# Side-chain replacements in a minibinder against an AraC/XylS-type domain protein

The target is an HTH araC/xylS-type domain-containing protein from Chryseobacterium.

Target sequence: MYQVTDELKKNGFSINLVSKIIERNNFSKKFNTADYFCIYLVTEEFNIIVENEKYDVPPGNAVFIGPQKNVEFGNILGKEIYVIAFSKEFFDKTSKDSIYLNSNIFFNYRSHIFVAPYFGTNEYNKIILVERLKRFAETGNHNLYISAAHNAIESLILDAHLYIDHKNDQKEEHLESVSLVNRFTVILQRDYKTQKKVSYYASELRVSARKLTEMTEFVYGKSAKQMIIEKVAFECEKAIKFSKNTLSEIAFELGFNDEGNFTNFVKKHTGKKPSDMREVAV

Starting binder sequence: MARKKKLTQDQYETMIEYLLYRKGVNITIEDILEELDERFDPDSYPPGLLRVAYKYLVKAAAKISPEKAEEVRRKFGKLIDYVDDDDDDD

In silico complex, binder last:
């Protein structure tokens, strides 16, 4: 189910045709982004399911998907759709890089993808980016290739930011608050099974719990504690409805002391008993 | 020890579509089996494997011409009818 190539592990970066990734993965269309950021260059109609939600993306767009997402590709045979995958460590070299990487492009709390036009819907413009990277790869000069890859990714992210501002009336002085909250969601996604206290996440972010909650309330209208509760409740509900594990196994995997504590938490925060969720899941 | 994976219906249908795209409608049963055996455990193959391939091949050939579809029907239809006759004895 997870797919990590030797190139991606070695370089922290890769670019591949989606069709070749499917073939290499024994013709499975199901993937998980793991610890990687993904940018799809959509040259033809692209159908994708991310975290059980369907998305239909018209040509001329880039699709941005952050870490820890389950992805299922639709009808891509014969389509020239490329995916760029890269690690945080590959991209995040400056404070500017960190701010843009942790923006709402890869970390949209209410949506699993971000879609933005990239410059030039013309077939030549899409080919320029891919052909440029291919040319650098063929030189055998690793440092030039890595620099060109970083440059290409940075360009795509910056172009996507033009589209964010169009949709929101948000002031630019709040970009750092959004970056902090998105960093919080990354750590929450990583550690929610074992770390359920606000103080842990605030410490990892090197801010006070009060500052963290001020930022989450500013960005999402919710305290950090509430965001943690909602994340855990969402993952509980997903595991109950979509896994074959027993309720006891789910409780243990999600970091509850016992099934009773798990059941009480789920009932309190979803309004239903876990057993009732399984009986009506069809 | 090399572990061979279980073949799902969706993977098989996707593989057939890829083979047809790359090699066209003249693919053989041997082409299909070579691709499968390289990747999957033969004990996991779903029933009706040849019938699924036949359906995709006829559909693809029909997009080329009715004559090509009939050629595929003759070639694969013979093979499928032979298998059906054996199953009817049971």
């Amino acid at each position: 189910m997870y797919q990590v190539t030797d190139e991606l592990k070695k370089n922290g970066f890769s670019i591949n045709l989606v069709s070749k990734i499917i073939e290499r993965n024994n013709f499975s269309k199901k993937f998980n982004t793991a610890d990687y950021f993904c940018i799809y260059l959509v040259t033809e109609e692209f159908n994708i399911i991310v975290e059980n939600e369907k998305y239909d993306v018209p040509p001329g767009n880039a699709v941005f998907i952050g870490p820890q997402k389950n992805v299922e590709f639709g009808n891509i045979l014969g389509k020239e759709i490329y995916v760029i995958a890269f690690s945080k460590e590959f991209f995040d070299k400056t404070s500017k890089d960190s701010i843009y990487l942790n923006s709402n492009i890869f970390f949209n709390y209410r949506s699993h993808i971000f879609v933005a036009p990239y410059f030039g819907t013309n077939e030549y413009n899409k080919i320029i980016l891919v052909e440029r990277l291919k040319r650098f790869a063929e030189t055998g000069n690793h440092n030039l290739y890595i620099s060109a890859a970083h440059n290409a990714i940075e360009s795509l992210i910056l172009d996507a930011h033009l589209y964010i501002d169009h949709k929101n009336d948000q002031k630019e002085e709040h970009l750092e608050s959004v970056s902090l909250v998105n960093r919080f969601t990354v750590i929450l996604q990583r550690d929610y099974k074992t770390q359920k206290k606000v103080s842990y996440y605030a410490s990892e972010l090197r801010v006070s719990a009060r500052k963290l909650t001020e930022m989450t309330e500013f960005v999402y209208g919710k305290s950090a504690k509430q965001m943690i509760i909602e994340k855990v409740a969402f993952e509980c509900e997903k595991a109950i409805k979509f896994s074959k594990n027993t309720l006891s196994e789910i409780a243990f995997e999600l970091g509850f002391n016992d099934e009773g504590n798990f059941t009480n938490f789920v009932k309190k925060h979803t309004g239903k008993k876990p057993s009732d969720m399984r009986e009506v899941a069809v | 020890m090399a572990r061979k994976k279980k073949l799902t219906q969706d993977q098989y249908e996707t593989m057939i579509e890829y083979l047809l795209y790359r090699k066209g409608v003249n693919i053989t049963i041997e082409d299909i089996l070579e691709e499968l055996d390289e990747r999957f455990d033969p004990d996991s193959y779903p029933p009706g494997l040849l019938r699924v391939a036949y359906k995709y091949l006829v559909k693809a050939a029909a997009k080329i011409s009715p004559e090509k579809a009939e050629e595929v029907r003759r070639k694969f239809g013979k093979l499928i009818d032979y298998v059906d006759d054996d199953d009817d004895d049971d």

All structures and statements about binding here come from computed predictions of the interface, not from measurement.

1. The binder replacements K5->S, E17->W and R39->K together give a large predicted loss against the starting design, the first incumbent. Originally, loop residue K5 grazes target N26, E17 in helix 1 brushes target L77, and R39 in helix 2 rests against target N26 and F27. The mutant cannot be placed reliably, so no single cause can be identified.

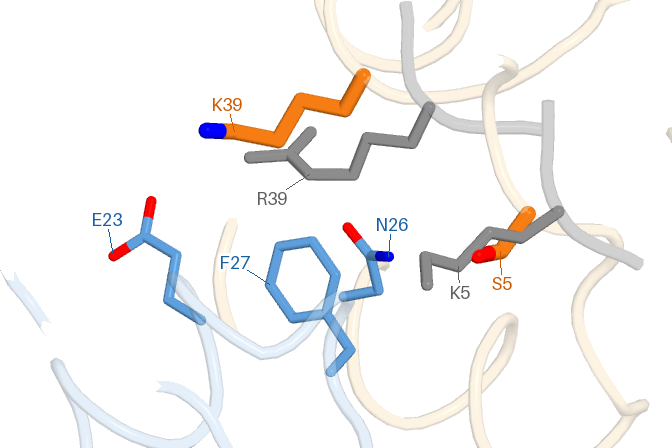
R39->K and K5->S near target E23, N26 and F27, with old side chains gray, new ones orange and target residues blue. Dashes in these pictures mark polar contacts in a single prediction; the description keeps to bonds found in a majority of the models.

2. With K5->S and T14->W, predicted affinity decreases. T14, in helix 1, lies against target F27 and K29. Tryptophan may be too bulky there, but the mutant's placement is uncertain and the loop replacement could also contribute.

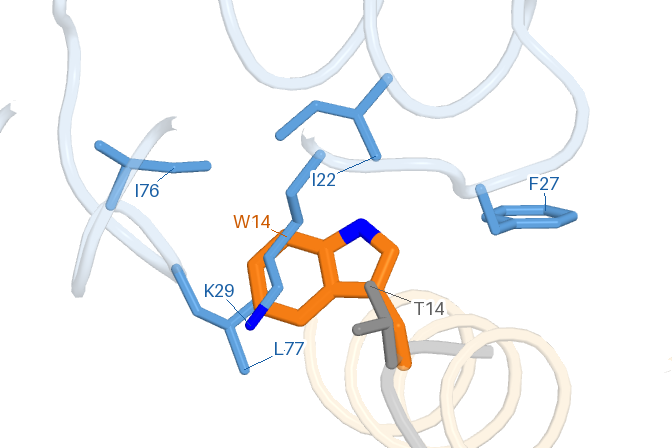
T14->W among target I22, F27, K29, I76 and L77.

3. The pair N26->D and E34->A is strongly favored by the calculation and becomes the incumbent. Neither binder position, 26 in a loop or 34 in helix 2, holds a steady target contact before or after. Binder E35 no longer sits close to target E23, so an indirect relief of repulsion between acids may contribute.

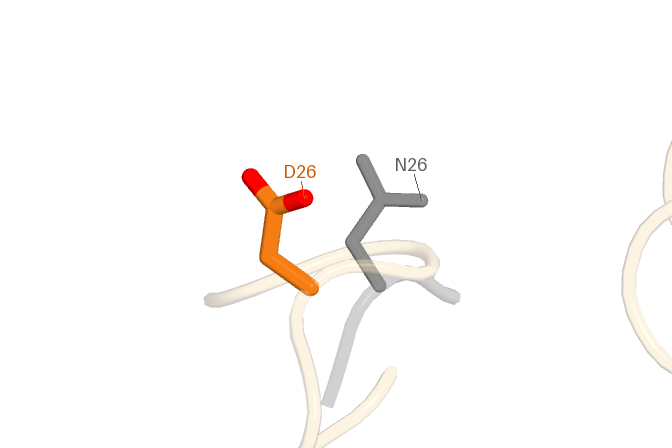
N26->D, with the old binder laid onto the new pose and no target residue close enough to draw.

4. Predicted affinity falls sharply with Q11->T and R39->L. Q11, in helix 1, hydrogen-bonds to the backbone of target N26; the shorter threonine loses this bond but stays against target F27 and S28. L39 keeps the contact with target F27 and bonds to target N26 through backbone, although its side chain cannot form hydrogen bonds. Lost polar groups may matter, but neither replacement is isolated.

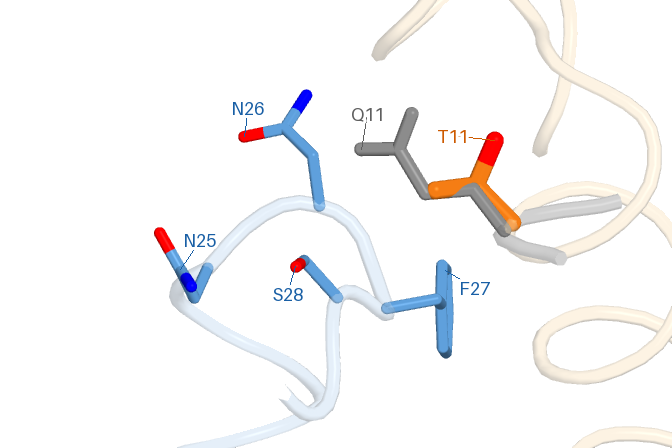
Q11->T beside target N25, N26, F27 and S28.

5. The mutant Q11->F, R22->S, R39->Y is much less likely to bind, by the model, and has no dependable placement. Phenylalanine cannot make Q11's hydrogen bond, and serine cannot reproduce the salt bridge from R22, in helix 1, to target E23. Either change, or the ring at 39, could be responsible.

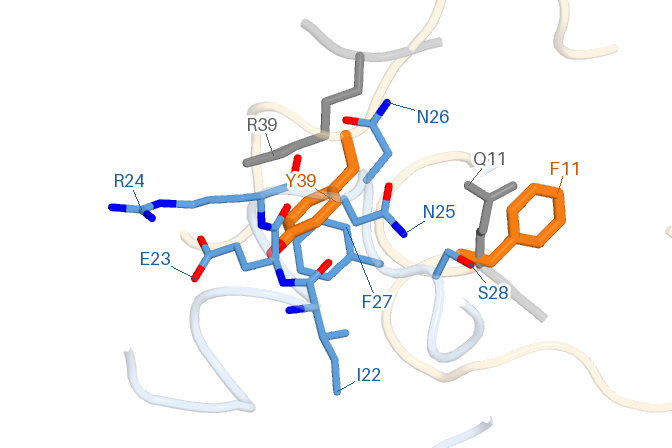
Q11->F and R39->Y laid onto the earlier design's pose, near target I22 through S28.

6. Combining K5->R, D10->W and R39->Y is predicted to be very damaging. K5 and D10, the latter in helix 1, only skim target N26 and F27, respectively. Tyrosine at 39 recurs from the previous mutant and may fit poorly against this target loop, though no trustworthy complex emerges to show it.

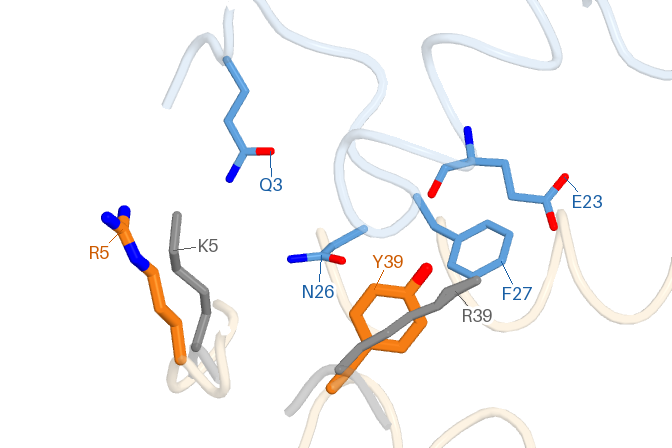
R39->Y and K5->R laid onto the earlier design's pose, near target Q3, E23, N26 and F27.

7. A large predicted loss follows R39->V and F40->Y. Both incumbent residues contact target N26, F40 from the loop after helix 2. Valine shortens the reach of position 39, and tyrosine adds a hydroxyl that needs room and a partner. With the mutant's position unresolved, either explanation is tentative.

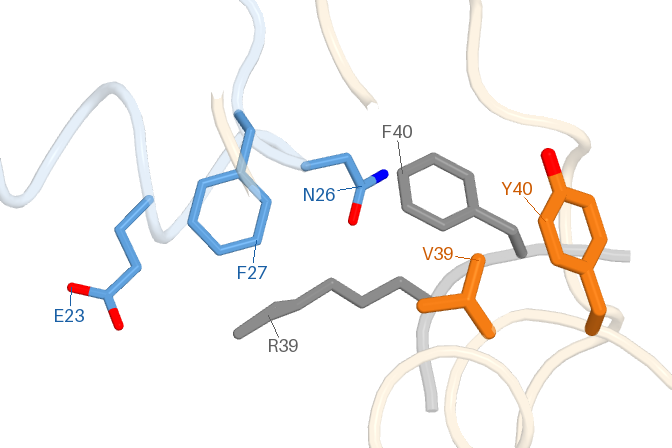
R39->V and F40->Y beside target E23, N26 and F27.

8. The calculation disfavors Q11->N, T14->V and E17->D, all in helix 1. N11 keeps the hydrogen bond to the backbone of target N26 but leaves target F27 and S28, while V14 retains threonine's contacts. The incumbent's E17 forms a salt bridge with target K29, which the shorter aspartate loses. Binder E35 also returns near target E23. Reduced reach is a plausible cause.

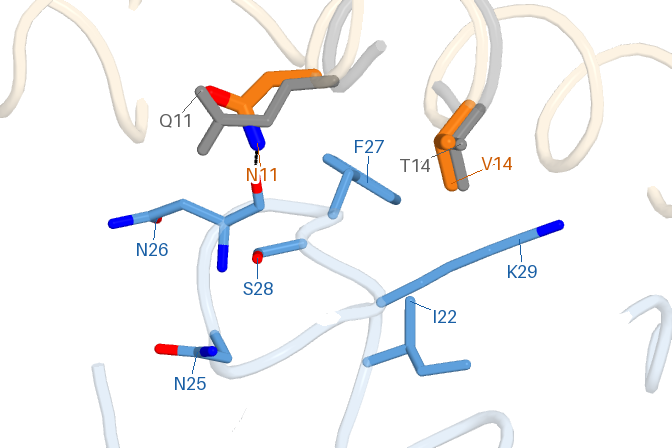
Q11->N and T14->V near target I22 and N25 through K29.

9. Predicted affinity decreases with I16->V, Y18->F and A34->E. Positions 16, in helix 1, and 34 have no lasting target contact. Y18, also in helix 1, hydrogen-bonds to the backbone of target S19 and lies among target S19, I22, E23, F27 and L77. Phenylalanine gives up the bond and the E23 contact but adds target I76. Binder E35 again approaches target E23, so the ring change need not be the cause.

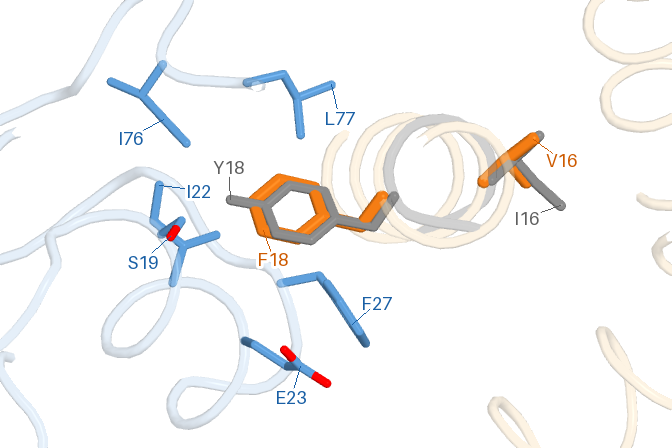
Y18->F and I16->V, with target S19, I22, E23, F27, I76 and L77.

10. E17->Q with E35->R is strongly disfavored by the calculation. Neutral glutamine cannot keep the salt bridge to target K29, and arginine puts a long cation in helix 2 where E35 only brushes target F27. The model finds no convincing arrangement, leaving their shares unknown.

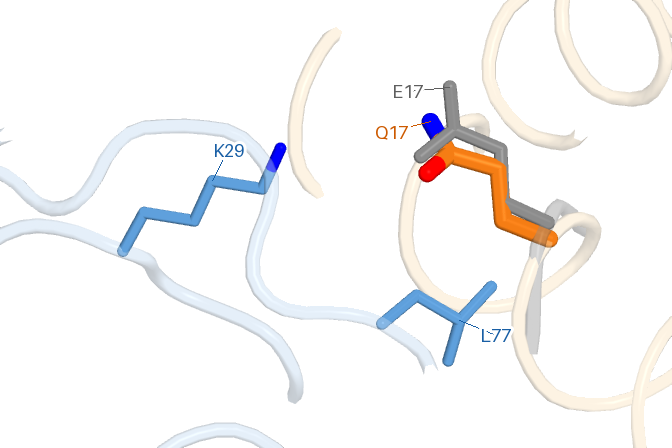
E17->Q near target K29 and L77.

11. The replacements Y21->Q, R22->I and R39->Q bring a large predicted loss, with no settled binding mode. They remove the helix 1 ring that covers target L77 and G78, the charge that pairs with target E23, and the arginine against target N26 and F27. Any of these could matter.

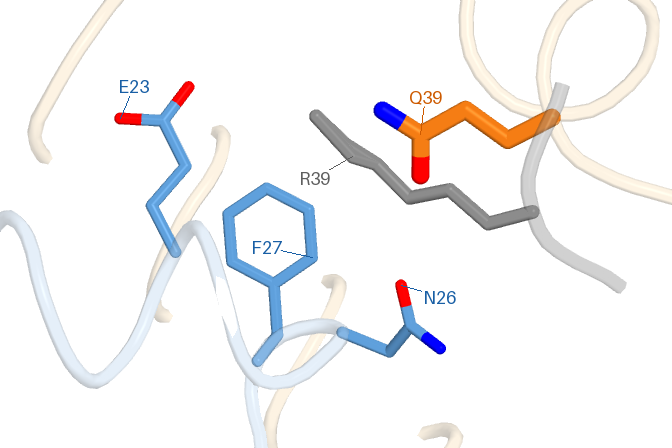
R39->Q laid onto the earlier design's pose, near target E23, N26 and F27.

12. With Q11->R and E35->A, the binder is far less likely to bind, by the model. R11 stays against target F27 and S28 without glutamine's hydrogen bond, and A35 has no steady contact. Binder Y18 shifts its hydrogen bond from target S19 to E23 and leaves target I22, while binder R22 loses its salt bridge. This suggests a disturbed fit along helix 1, despite new contacts from binder K5 and F40.

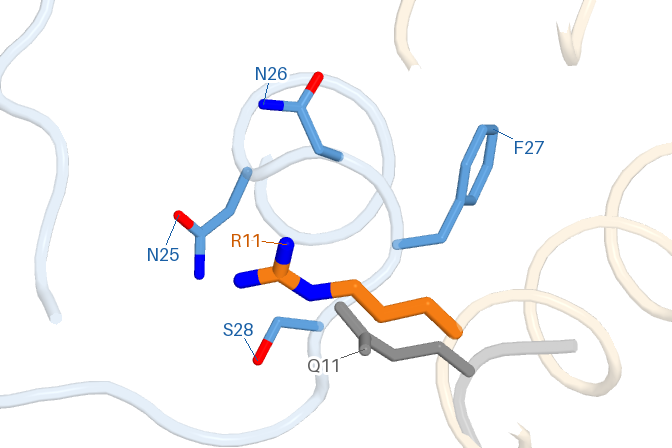
Q11->R beside target N25, N26, F27 and S28.

13. R3->P, K5->S and Y18->F give a predicted gain and are carried forward. Loop position 3 has no steady target contact with either residue. S5 hydrogen-bonds to target N26, which lysine only grazed, and F18 again trades polar contacts for target I76, in a largely nonpolar patch suited to phenylalanine. Both K5->S and Y18->F appeared in disfavored mutants, so their effects seem to depend on the accompanying replacements.

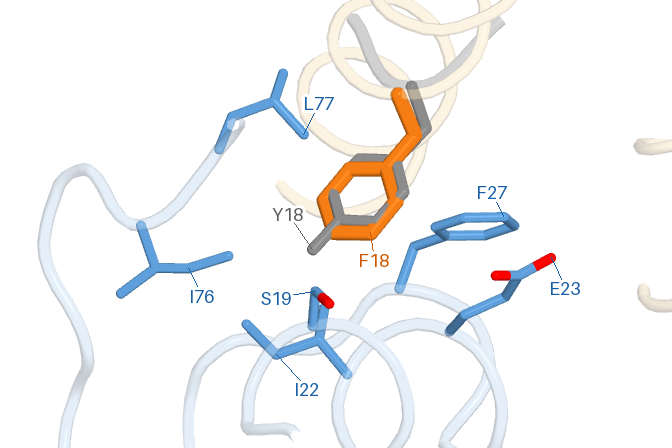
Y18->F among target S19, I22, E23, F27, I76 and L77.

14. The set Q11->T, E35->T and R39->H is predicted to be advantageous and becomes the incumbent. T11 loses the hydrogen bond to target N26 but adds contact with target F27. Neutral T35 lies against target F27 and removes an acid that was again near target E23. H39 gives up the salt bridge that R39 makes with target E23 in the preceding design, but contacts target E23, N26 and F27 and hydrogen-bonds to N26 through both backbone and side chain. Binder P3, S5 and F40 also gain contacts with this target loop. A closer overall fit may explain why T11 is accommodated here, unlike in mutant 4.

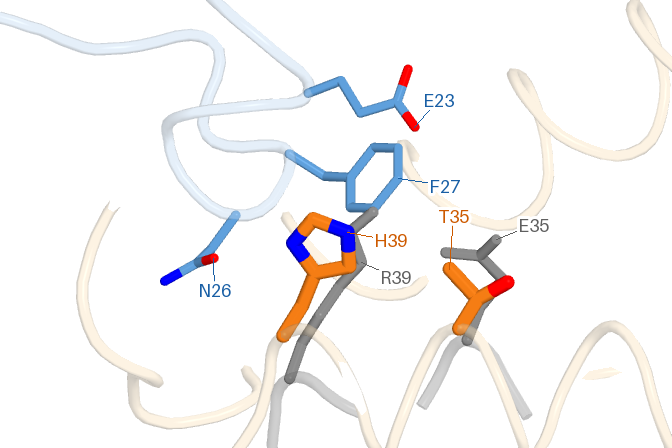
R39->H and E35->T beside target E23, N26 and F27.

15. Predicted affinity drops steeply with P3->M, S5->A and M15->R. The hydrogen bonds from P3's backbone and from S5 to target N26 both disappear. R15, in helix 1, still touches target F27 but places a charge where methionine offered a nonpolar surface. Binder T35 and H39 lose contacts too, suggesting a general loosening around the target loop.

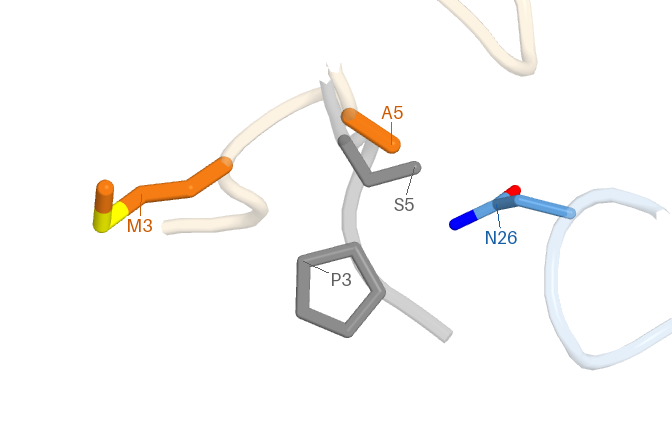
S5->A and P3->M near target N26.

16. T11->K, T14->D and Y21->F are heavily disfavored by the calculation. K11 and D14 both lose target F27, although D14 gains a salt bridge with target K29. F21 keeps tyrosine's contacts with target L77 and G78. The new ion pair probably does not make up for uncovering the target's ring.

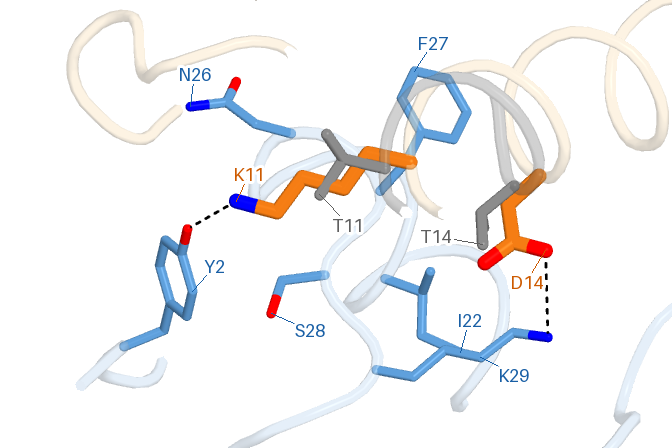
T11->K and T14->D near target Y2, I22 and N26 through K29.

17. The pair T11->D and F40->M yields a large predicted loss. D11 retains contact with target F27 and S28 but brings a charge beside the aromatic ring. Flexible M40 loses the hold that phenylalanine had on target N26 and F27. Either could account for the result.

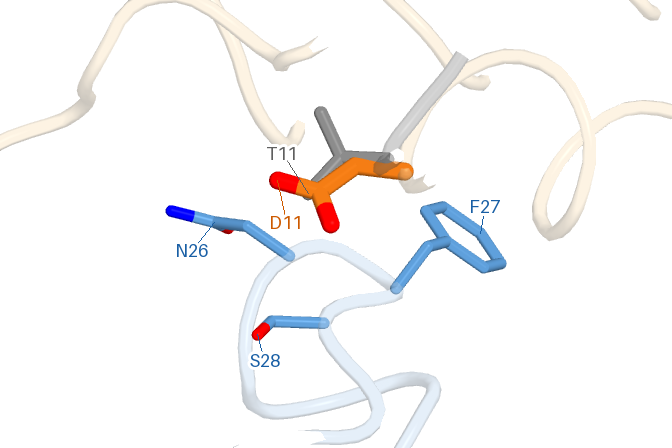
T11->D beside target N26, F27 and S28.

The best design overall is mutant 14, which carries R3->P, K5->S, Q11->T, Y18->F, N26->D, E34->A, E35->T and R39->H. Its interface is modelled with confidence, and its predicted affinity is far above that of the start.

Final binder sequence: MAPKSKLTQDTYETMIEFLLYRKGVDITIEDILATLDEHFDPDSYPPGLLRVAYKYLVKAAAKISPEKAEEVRRKFGKLIDYVDDDDDDD

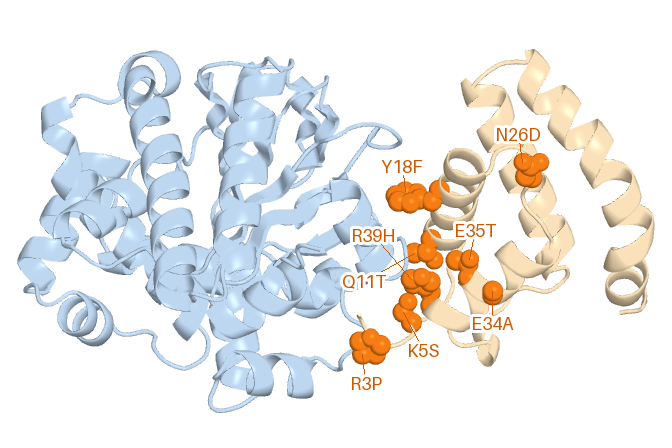
The final complex, with the target pale blue, the binder pale orange and side chains that differ from the start as orange spheres.

Because every mutant combines replacements, the preferences at individual positions are inferences. The predictions favor surrounding target F27 with uncharged side chains: small threonines at binder positions 11, 14 and 35, methionine at 15, and rings at 18, 39 and 40. Target N26 is best served by hydrogen bonds from binder S5, H39 and the backbone of P3. Binder F18 covers the patch around target I22, I76 and L77, and Y21 extends the aromatic contact to target G78. Long charged side chains supply the salt bridges, binder E17 to target K29 and binder R22 to target E23. The favored binder also keeps D26 and A34, away from the contacts.

The predictions argue against charges at binder positions 11, 14 and 15, great bulk at 14, an acid at 35 near target E23, and removing either salt bridge or the ring at 40. At position 39, histidine is the only replacement tried that appears in a favored mutant.